# Tuning an antibody Fv against daboiatoxin A chain

The target is the acidic phospholipase A2 daboiatoxin A chain from Daboia siamensis.

Target sequence: NFFQFAEMIVKMTGKEAVHSYAIYGCYCGWGGQGKPQDATDRCCFVHDCCYGTVNDCNPKMATYSYSFENGDIVCGDNNLCLKTVCECDRAAAICLGQNVNTYDKNYENYAISHCTEESEQC

Starting Fv, numbered sequentially along each chain (H: heavy, L: light, target residues unprefixed): VH: QVQLVQSGAEVKKPGASVKVSCKGSGYTFTSHYIHWVRQAPGQRLEWIGEILPKDGDTKYNQKFKGRVTLTVDISASTAYMELSSLRSEDTAVYYCARIARDETEEEDEDIWGQGTLVTVSS VL: DVVMTQSPLSLPVTPGEPASISCRSSQSLETARFGDLLNWYLQKPGQSPQLLIYGASYRYSGVPDRFSGSGSGTDFTLKISRVEAEDVGVYYCMQYLQGPYTFGQGTKVEIK

Computed backbone of the complex, before any changes:
Amino acid sequence: NFFQFAEMIVKMTGKEAVHSYAIYGCYCGWGGQGKPQDATDRCCFVHDCCYGTVNDCNPKMATYSYSFENGDIVCGDNNLCLKTVCECDRAAAICLGQNVNTYDKNYENYAISHCTEESEQC
Amino acid sequence: QVQLVQSGAEVKKPGASVKVSCKGSGYTFTSHYIHWVRQAPGQRLEWIGEILPKDGDTKYNQKFKGRVTLTVDISASTAYMELSSLRSEDTAVYYCARIARDETEEEDEDIWGQGTLVTVSS
Amino acid sequence: DVVMTQSPLSLPVTPGEPASISCRSSQSLETARFGDLLNWYLQKPGQSPQLLIYGASYRYSGVPDRFSGSGSGTDFTLKISRVEAEDVGVYYCMQYLQGPYTFGQGTKVEIK
Repeated sequence: NFFQFAEMIVKMTGKEAVHSYAIYGCYCGWGGQGKPQDATDRCCFVHDCCYGTVNDCNPKMATYSYSFENGDIVCGDNNLCLKTVCECDRAAAICLGQNVNTYDKNYENYAISHCTEESEQC
Repeated sequence: QVQLVQSGAEVKKPGASVKVSCKGSGYTFTSHYIHWVRQAPGQRLEWIGEILPKDGDTKYNQKFKGRVTLTVDISASTAYMELSSLRSEDTAVYYCARIARDETEEEDEDIWGQGTLVTVSS
Repeated sequence: DVVMTQSPLSLPVTPGEPASISCRSSQSLETARFGDLLNWYLQKPGQSPQLLIYGASYRYSGVPDRFSGSGSGTDFTLKISRVEAEDVGVYYCMQYLQGPYTFGQGTKVEIK
């Protein structure tokens, strides 16, 4: 769910999840369009694509089992849908952490009207 | 225990500047944004801006850009808000605050200073 | 800027009765990943604001369970199931979706 994903982001990036990633670039925010602007934005693009593969539960609201072990995120005992959602969130949090060094403040609260290039496909 | 303690009330003439201090204690000062919010008598709360002490990351409400400067003194665990070219409309109580906005399973802290009355009169 | 509109602006209540405060935003506050970015604050007379509800519906630590938040998108509600004398003050909603963070006009709750 939202809280679980935010916790993963804080742990992996050291940044405040909402302040840093609620609206960023073209894909970190409400639905996405255009081309991902940087590596951080691409993490959100891939995350959107990952959620698109989920059929049997609501990825935004689904509460899954997970833990932090030795600096890693471990998805626990979950049904297939919840496992998929947890793995989507885990992959995105790791991706955001790996790209935190190129995080660009100019993409914070980026207006979707600037996302005018042809939308990239999953 | 987490506290934000502000400097005392100020009386200023139009055209002057005021600098309000906000000393944080009981937490890692460098790791959390300090927000500034004001409230004119009988009016709504108005967000002025924010600063992260660790790197000086700042954002300002455009209404105040050019007149407000947010700074920190890390060694004193103190944030400052300076407002220049004061007008009678700037008469207000000025607050510093940590605003809860990370939606993690661990509750984010929401802590406000006691407020500093700044009165601008001729 | 995101405009926050509260109603009513004045709310006299009888002790023990429910109260309900509406907050509407000029654009949706719902995010894909973090829910609705809306806080409710109470400012008691002569005091600093204190957080009651964060994320539209989650009670902050130490806040009595007579306070509840609901809504999504552009329409939000704060409810007090049984108003007590200590609940007097001005209630504000605040959006933190994007800067500048903006507050509603306030709803003054008072005992009649």

All structures and outcomes here are computed predictions, not measurements.

## Candidate 1

Should the binder carry H:Arg101Thr + L:Phe34Asp + L:Gly35Trp, its predicted affinity falls sharply. No reliable pose emerges. In the parent (the best design so far), L:Phe34 sits among Ala6, Ile9, Ala17, Val18, Tyr21 and Ala22. Putting a carboxylate in that greasy pocket is a likely problem, though the swaps are not tested separately.

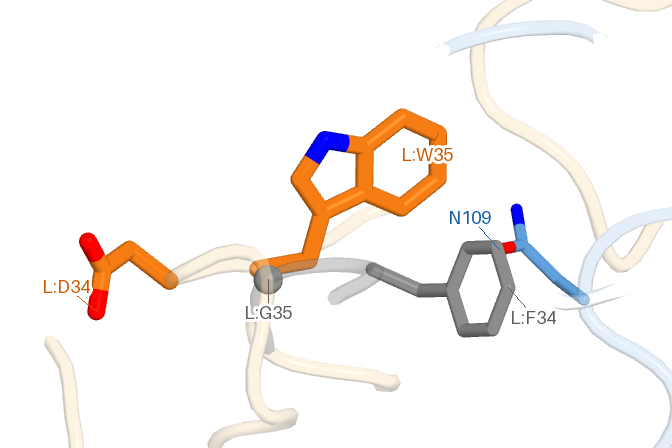
L:Phe34Asp and L:Gly35Trp, with the old binder overlaid on the new pose, old side chains gray, new ones orange and target Asn109 blue. These views use one predicted model apiece and draw its polar contacts as dashes; some don't hold up in repeat predictions, and the text doesn't count them.

## Candidate 2

H:Tyr33Thr + H:Glu50Ser appears to impair predicted binding. H:Thr33 hydrogen bonds to Glu16, but the tyrosine's packing against Glu16 and His19 is gone, as is the bond from H:Glu50 to His19. The shorter side chains probably leave His19 less well held.

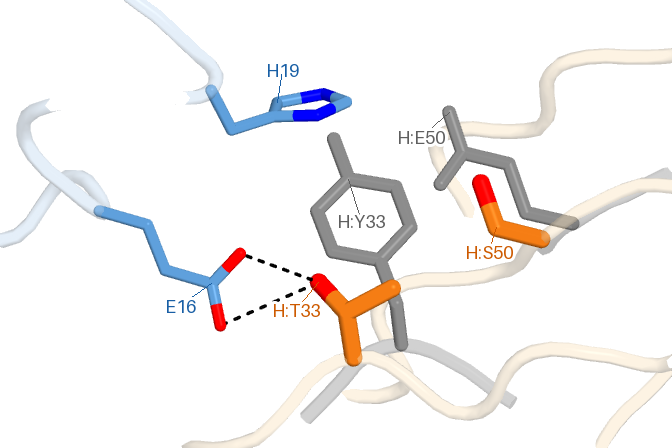
H:Tyr33Thr + H:Glu50Ser with target Glu16 and His19.

## Candidate 3

The L:Arg33Lys variant roughly keeps its predicted affinity. Lysine retains the Asp48 salt bridge, the His47 hydrogen bond and the packing against Phe5 and Cys44. It gives up arginine's bonds to the Tyr27 and Cys44 backbones, apparently at little cost. The parent stays.

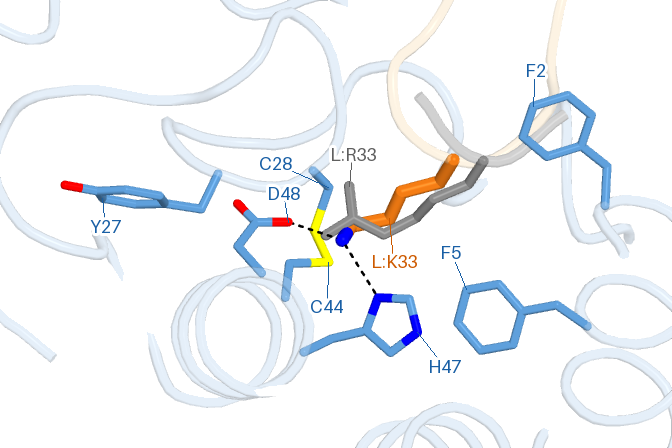
L:Arg33Lys with target Phe5, Tyr27, Cys44, His47 and Asp48.

## Candidate 4

L:Arg33Tyr probably improves binding, going by the prediction, and is carried forward. Tyrosine trades the Asp48 salt bridge for a hydrogen bond and lies against Cys28 as well as Phe5, Cys44 and His47. A ring with a polar tip seems to suit this partly hydrophobic pocket without needing a charge.

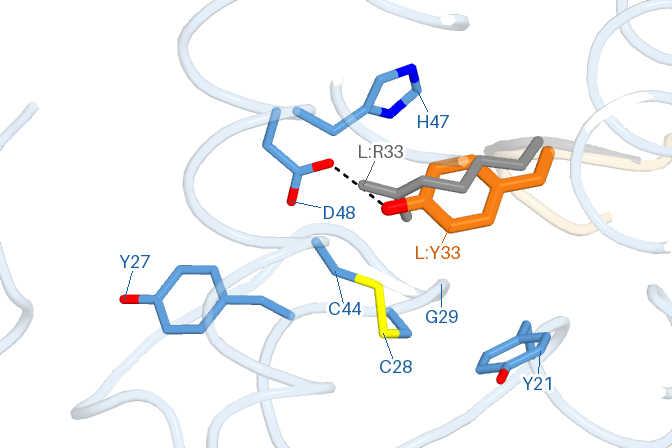
L:Arg33Tyr with target Cys28, Cys44, His47 and Asp48.

## Candidate 5

Once L:Ser28Trp is introduced, the binder is predicted to be neither tighter nor weaker, so the parent stays. Neither side chain makes lasting contact with the target, which presumably leaves the large ring nothing to contribute.

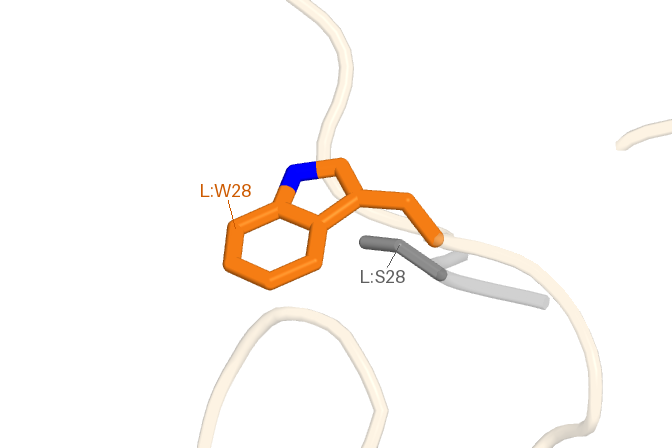
L:Ser28Trp, with no target residue close enough to draw.

## Candidate 6

Judged against the parent, the H:Arg101His variant's modelled hold is looser. Arginine forms a salt bridge with Glu16 and both touches and hydrogen bonds to His19. Histidine offers a Glu16 hydrogen bond and Val18 contact instead, while neighbouring H:Asp102 loses its bond to the Ala17 backbone. The cost may lie partly in that disturbance of the loop.

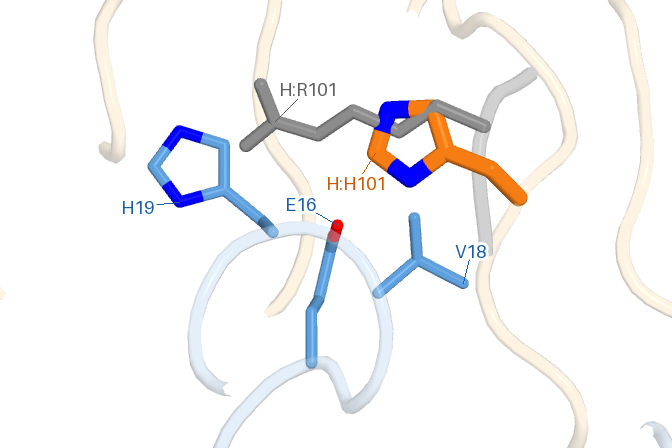
H:Arg101His with target Glu16, Val18 and His19.

## Candidate 7

Should the binder carry L:Phe34Arg + L:Tyr58Met + L:Gln98Arg, its computed affinity drops steeply. The complex has no dependable pose. The old residues touch the hydrophobic pocket around Ile9, the Phe3 ring and Asn109, respectively. A charge replacing L:Phe34 is again a suspect, but the other swaps may share the blame.

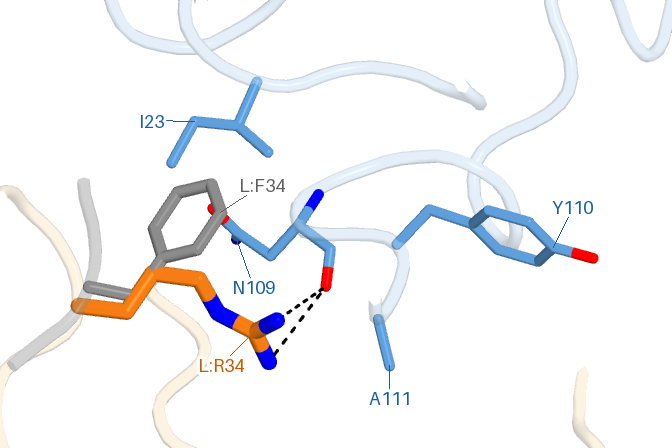
L:Phe34Arg, with the old binder overlaid on the new pose, and target Ile23, Asn109, Tyr110 and Ala111.

## Candidate 8

H:Arg101Thr + H:Glu103Tyr + L:Tyr33Lys appears to improve predicted binding, and this becomes the parent. H:Thr101 leaves Glu16 and His19 for Val18, H:Tyr103 puts a ring in place of an acid against Phe3, and L:Lys33 restores the Asp48 salt bridge. Each pairing is chemically sensible, but none can be credited alone, so this does not show that lysine beats tyrosine.

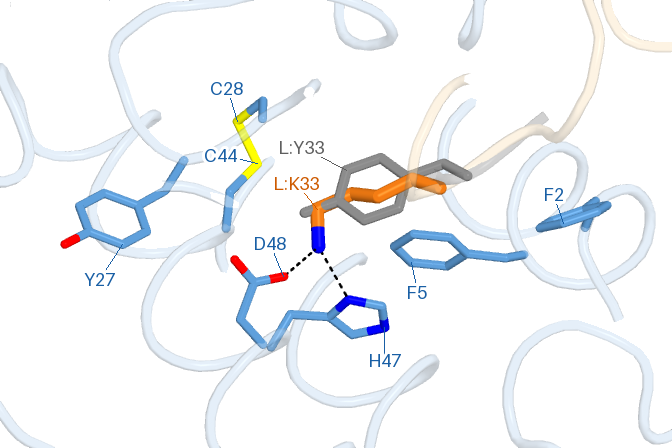
L:Tyr33Lys with target Phe5, Cys28, Cys44, His47 and Asp48.

## Candidate 9

The L:Lys33Arg variant keeps about the same computed affinity and is not adopted. Arginine recovers its bonds to the Tyr27 and Cys44 backbones, while L:Ala32 loses its backbone bond to Gly29. Both cations reach His47 and Asp48, which may be why they look interchangeable.

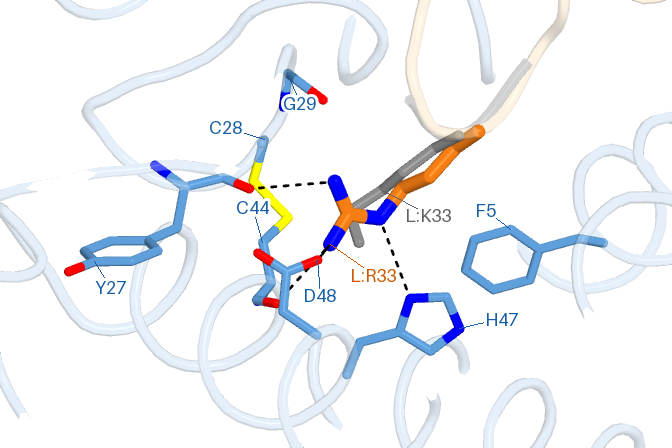
L:Lys33Arg with target Tyr27, Gly29, Cys44, His47 and Asp48.

## Candidate 10

H:Ser31Arg + H:Asp57Tyr is expected to impair binding. H:Arg31 only grazes Gly14 and Glu16. H:Tyr57 still rests against Lys105 but cannot keep aspartate's salt bridge, and the bridge from H:Lys59 to Glu108 also disappears. Lost charge pairing is a plausible cause.

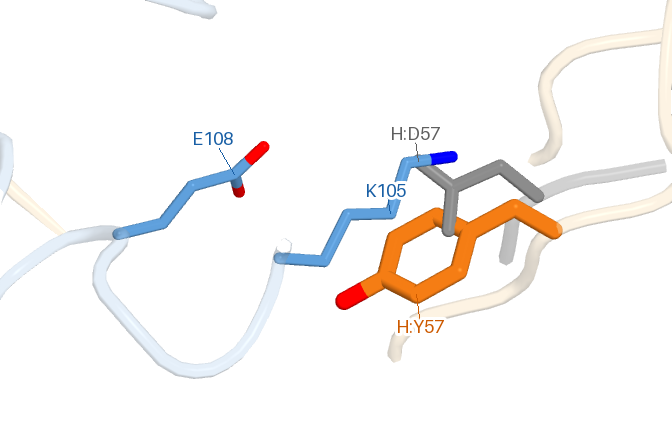
H:Asp57Tyr with target Lys105 and Glu108.

## Candidate 11

Once L:Tyr54Met is introduced, the modelled binder is neither tighter nor weaker, and the parent stays. This framework tyrosine leans on Phe3, whereas methionine hardly reaches it. New heavy-chain contacts with Val10 and Val18 may compensate.

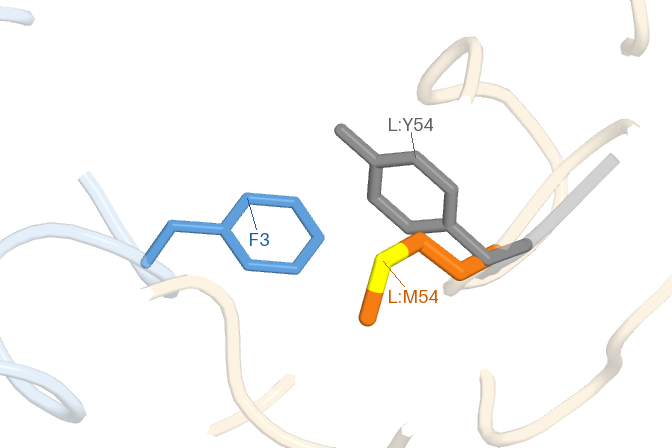
L:Tyr54Met with target Phe3.

## Candidate 12

Against the parent, the H:Lys59Asn + L:Ala32Gln variant's predicted hold is slightly firmer, and both swaps are kept. H:Asn59 exchanges the Glu108 salt bridge for a hydrogen bond to Lys105. L:Gln32 preserves the backbone bond to Gly29 and lays its longer side chain along Gly29, Trp30 and Gly31. Either change could supply the small gain.

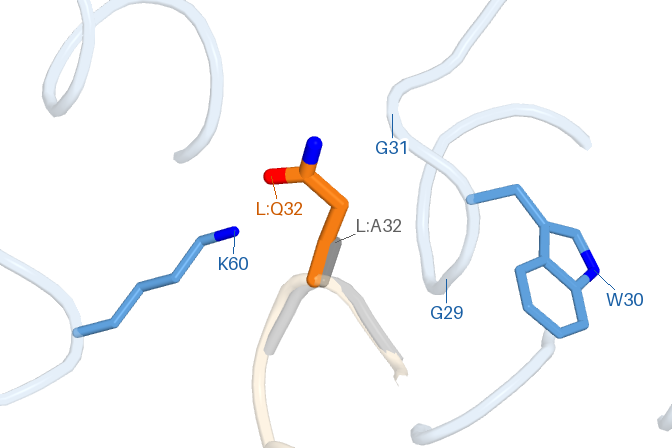
L:Ala32Gln with target Gly29, Trp30, Gly31 and Lys60.

## Candidate 13

Should the binder carry H:Ala100Asp, its predicted affinity rises slightly, making this the parent. Neither residue at this CDR-H3 position touches the target consistently, so the contacts do not explain the gain.

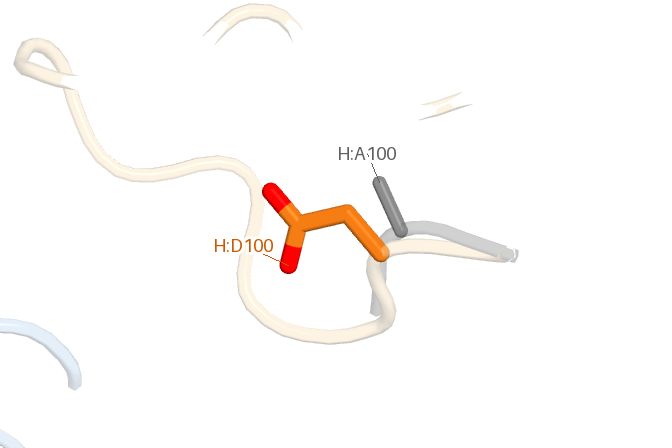
H:Ala100Asp, with no target residue near enough to show.

## Candidate 14

H:Asn59Lys + H:Thr104Val + L:Gly99Ala appears to have no real effect on predicted binding and is dropped. H:Lys59 returns from Lys105 to Glu108, and L:Ala99 makes no lasting contact. H:Val104 adds Phe3 and Ala6 to its Glu7 contact, but H:Tyr103 loses Phe3, so gains and losses may cancel.

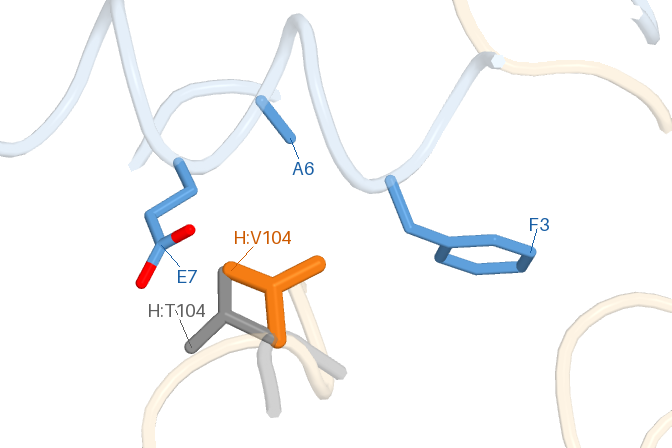
H:Thr104Val with target Phe3, Ala6 and Glu7.

## Candidate 15

The H:Asn59Lys + L:Lys33Arg variant roughly keeps its modelled affinity, leaving the parent in place. The Glu108 salt bridge and arginine's bonds to the target backbone return. Meanwhile L:Gln32 gains a bond to Asp48 and stops packing against Gly29 and Gly31, which looks like an even trade.

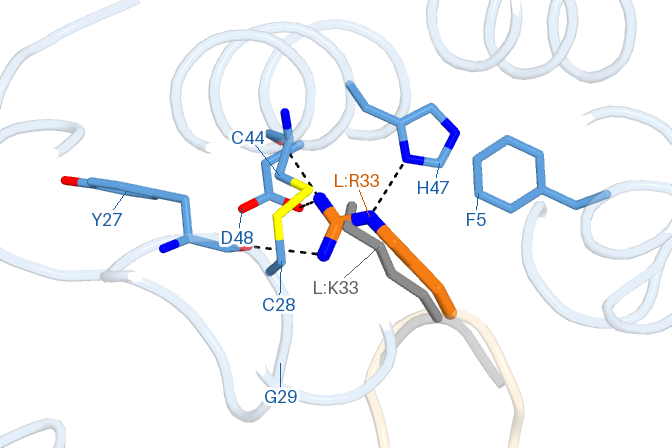
L:Lys33Arg with target Tyr27, Gly29, Cys44 and Asp48.

## Candidate 16

L:Ser28Ile + L:Tyr54Ser probably impairs binding, according to the prediction. L:Ile28 only brushes Trp30, as serine does, while L:Ser54 loses Phe3 altogether. Since tryptophan at L:28 and methionine at L:54 are tolerated in earlier parents, a reasonable inference is that L:54 needs some bulk, though not necessarily a ring.

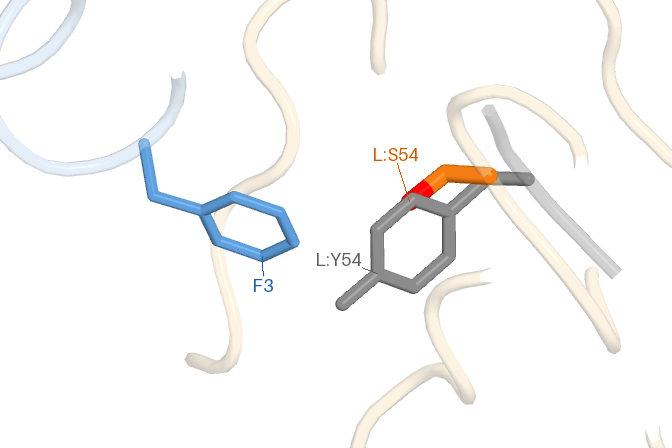
L:Tyr54Ser with target Phe3.

## Candidate 17

Once H:His32Asp is introduced, the binder is computed to be neither tighter nor weaker, and the swap is not kept. Histidine only skims Glu16, and aspartate places a like charge nearby. The position may be too peripheral for that repulsion to matter.

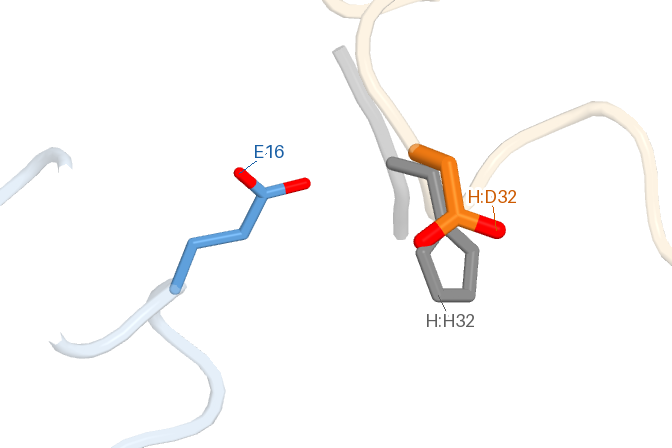
H:His32Asp with target Glu16.

## Candidate 18

Compared with the parent, the H:Thr101Trp + H:Thr104His variant's predicted hold is neither firmer nor looser, so the parent stays. H:Trp101 reaches His19 as well as Val18, and H:His104 adds Phe3 contact and a Glu7 hydrogen bond. Possibly offsetting this, H:Tyr103 leaves Phe3 and L:Gln32 loses its packing against Gly29.

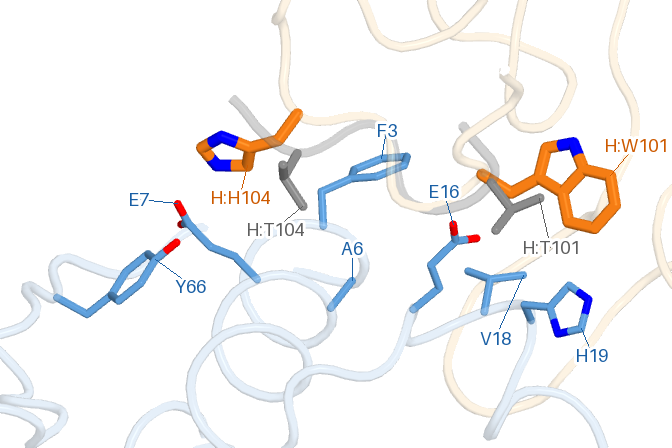
H:Thr101Trp + H:Thr104His with target Phe3, Glu7, Val18 and His19.

## Candidate 19

Should the binder carry H:Thr101Met + L:Lys33Arg + L:Gly99Pro, its expected affinity holds steady, and the parent is retained. Methionine covers Val18 as threonine does, and proline only just reaches Asn109. Arginine's extra bonds again come with L:Gln32 losing its packing against Gly29 and Gly31.

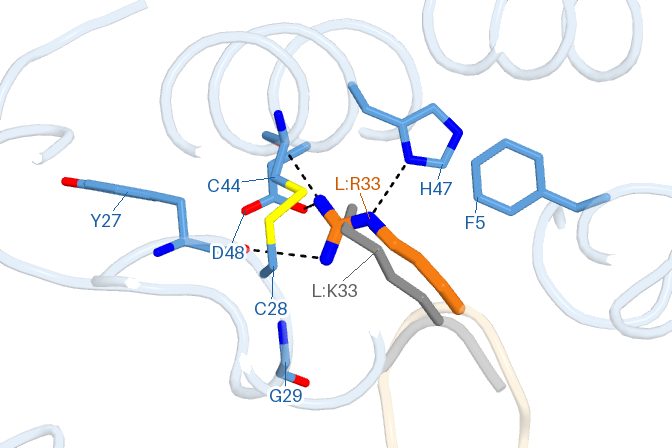
L:Lys33Arg with target Phe5, Tyr27, Cys44, His47 and Asp48.

## The resulting design

Candidate 13 is the best overall, with far better predicted binding than the start. It carries H:Lys59Asn + H:Ala100Asp + H:Arg101Thr + H:Glu103Tyr + L:Ala32Gln + L:Arg33Lys, and its interface is modelled with confidence.

Final sequence: VH: QVQLVQSGAEVKKPGASVKVSCKGSGYTFTSHYIHWVRQAPGQRLEWIGEILPKDGDTNYNQKFKGRVTLTVDISASTAYMELSSLRSEDTAVYYCARIDTDYTEEEDEDIWGQGTLVTVSS VL: DVVMTQSPLSLPVTPGEPASISCRSSQSLETQKFGDLLNWYLQKPGQSPQLLIYGASYRYSGVPDRFSGSGSGTDFTLKISRVEAEDVGVYYCMQYLQGPYTFGQGTKVEIK

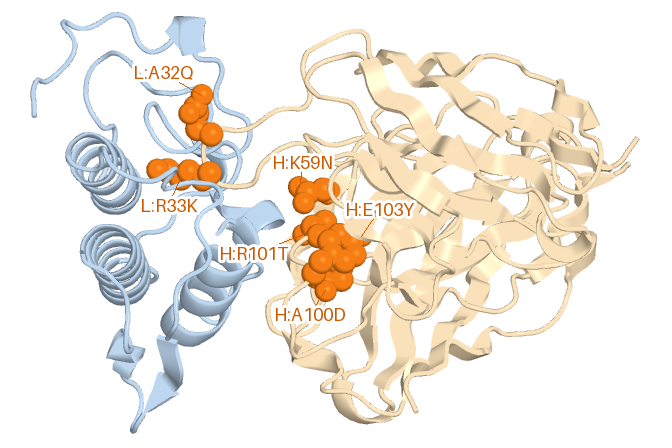
The final complex, with the target pale blue, the binder pale orange and side chains that differ from the start as orange spheres.

## What this target wants

The predictions favor anchoring CDR-L1 in neighbouring pockets. L:Phe34 fills the hydrophobic one around Ile9, Val18 and Tyr21. L:33 needs a long side chain that packs against Phe5 and Cys44 and offers Asp48 a polar tip. Lysine and arginine do about equally well there, and tyrosine beats arginine in the starting background. Next door, glutamine fits along Gly29 to Gly31.

Around that anchor, the models favor bulky or aromatic groups near Phe3 (L:Tyr54, L:Tyr58, H:Tyr103), H:Tyr33 and H:Glu50 at His19, and an acid at H:57 facing Lys105. H:Asp102 holds the Ala17 and Val18 backbone, while H:101 can cover Val18 with threonine, methionine or tryptophan. Much of this rests on combined swaps or on contacts alone.

The predictions argue against a charge at L:34, histidine at H:101, shrinking H:33 and H:50 together, losing the H:57 acid, or cutting L:54 down to serine. They also give little reward for extra contacts that come at the expense of existing ones.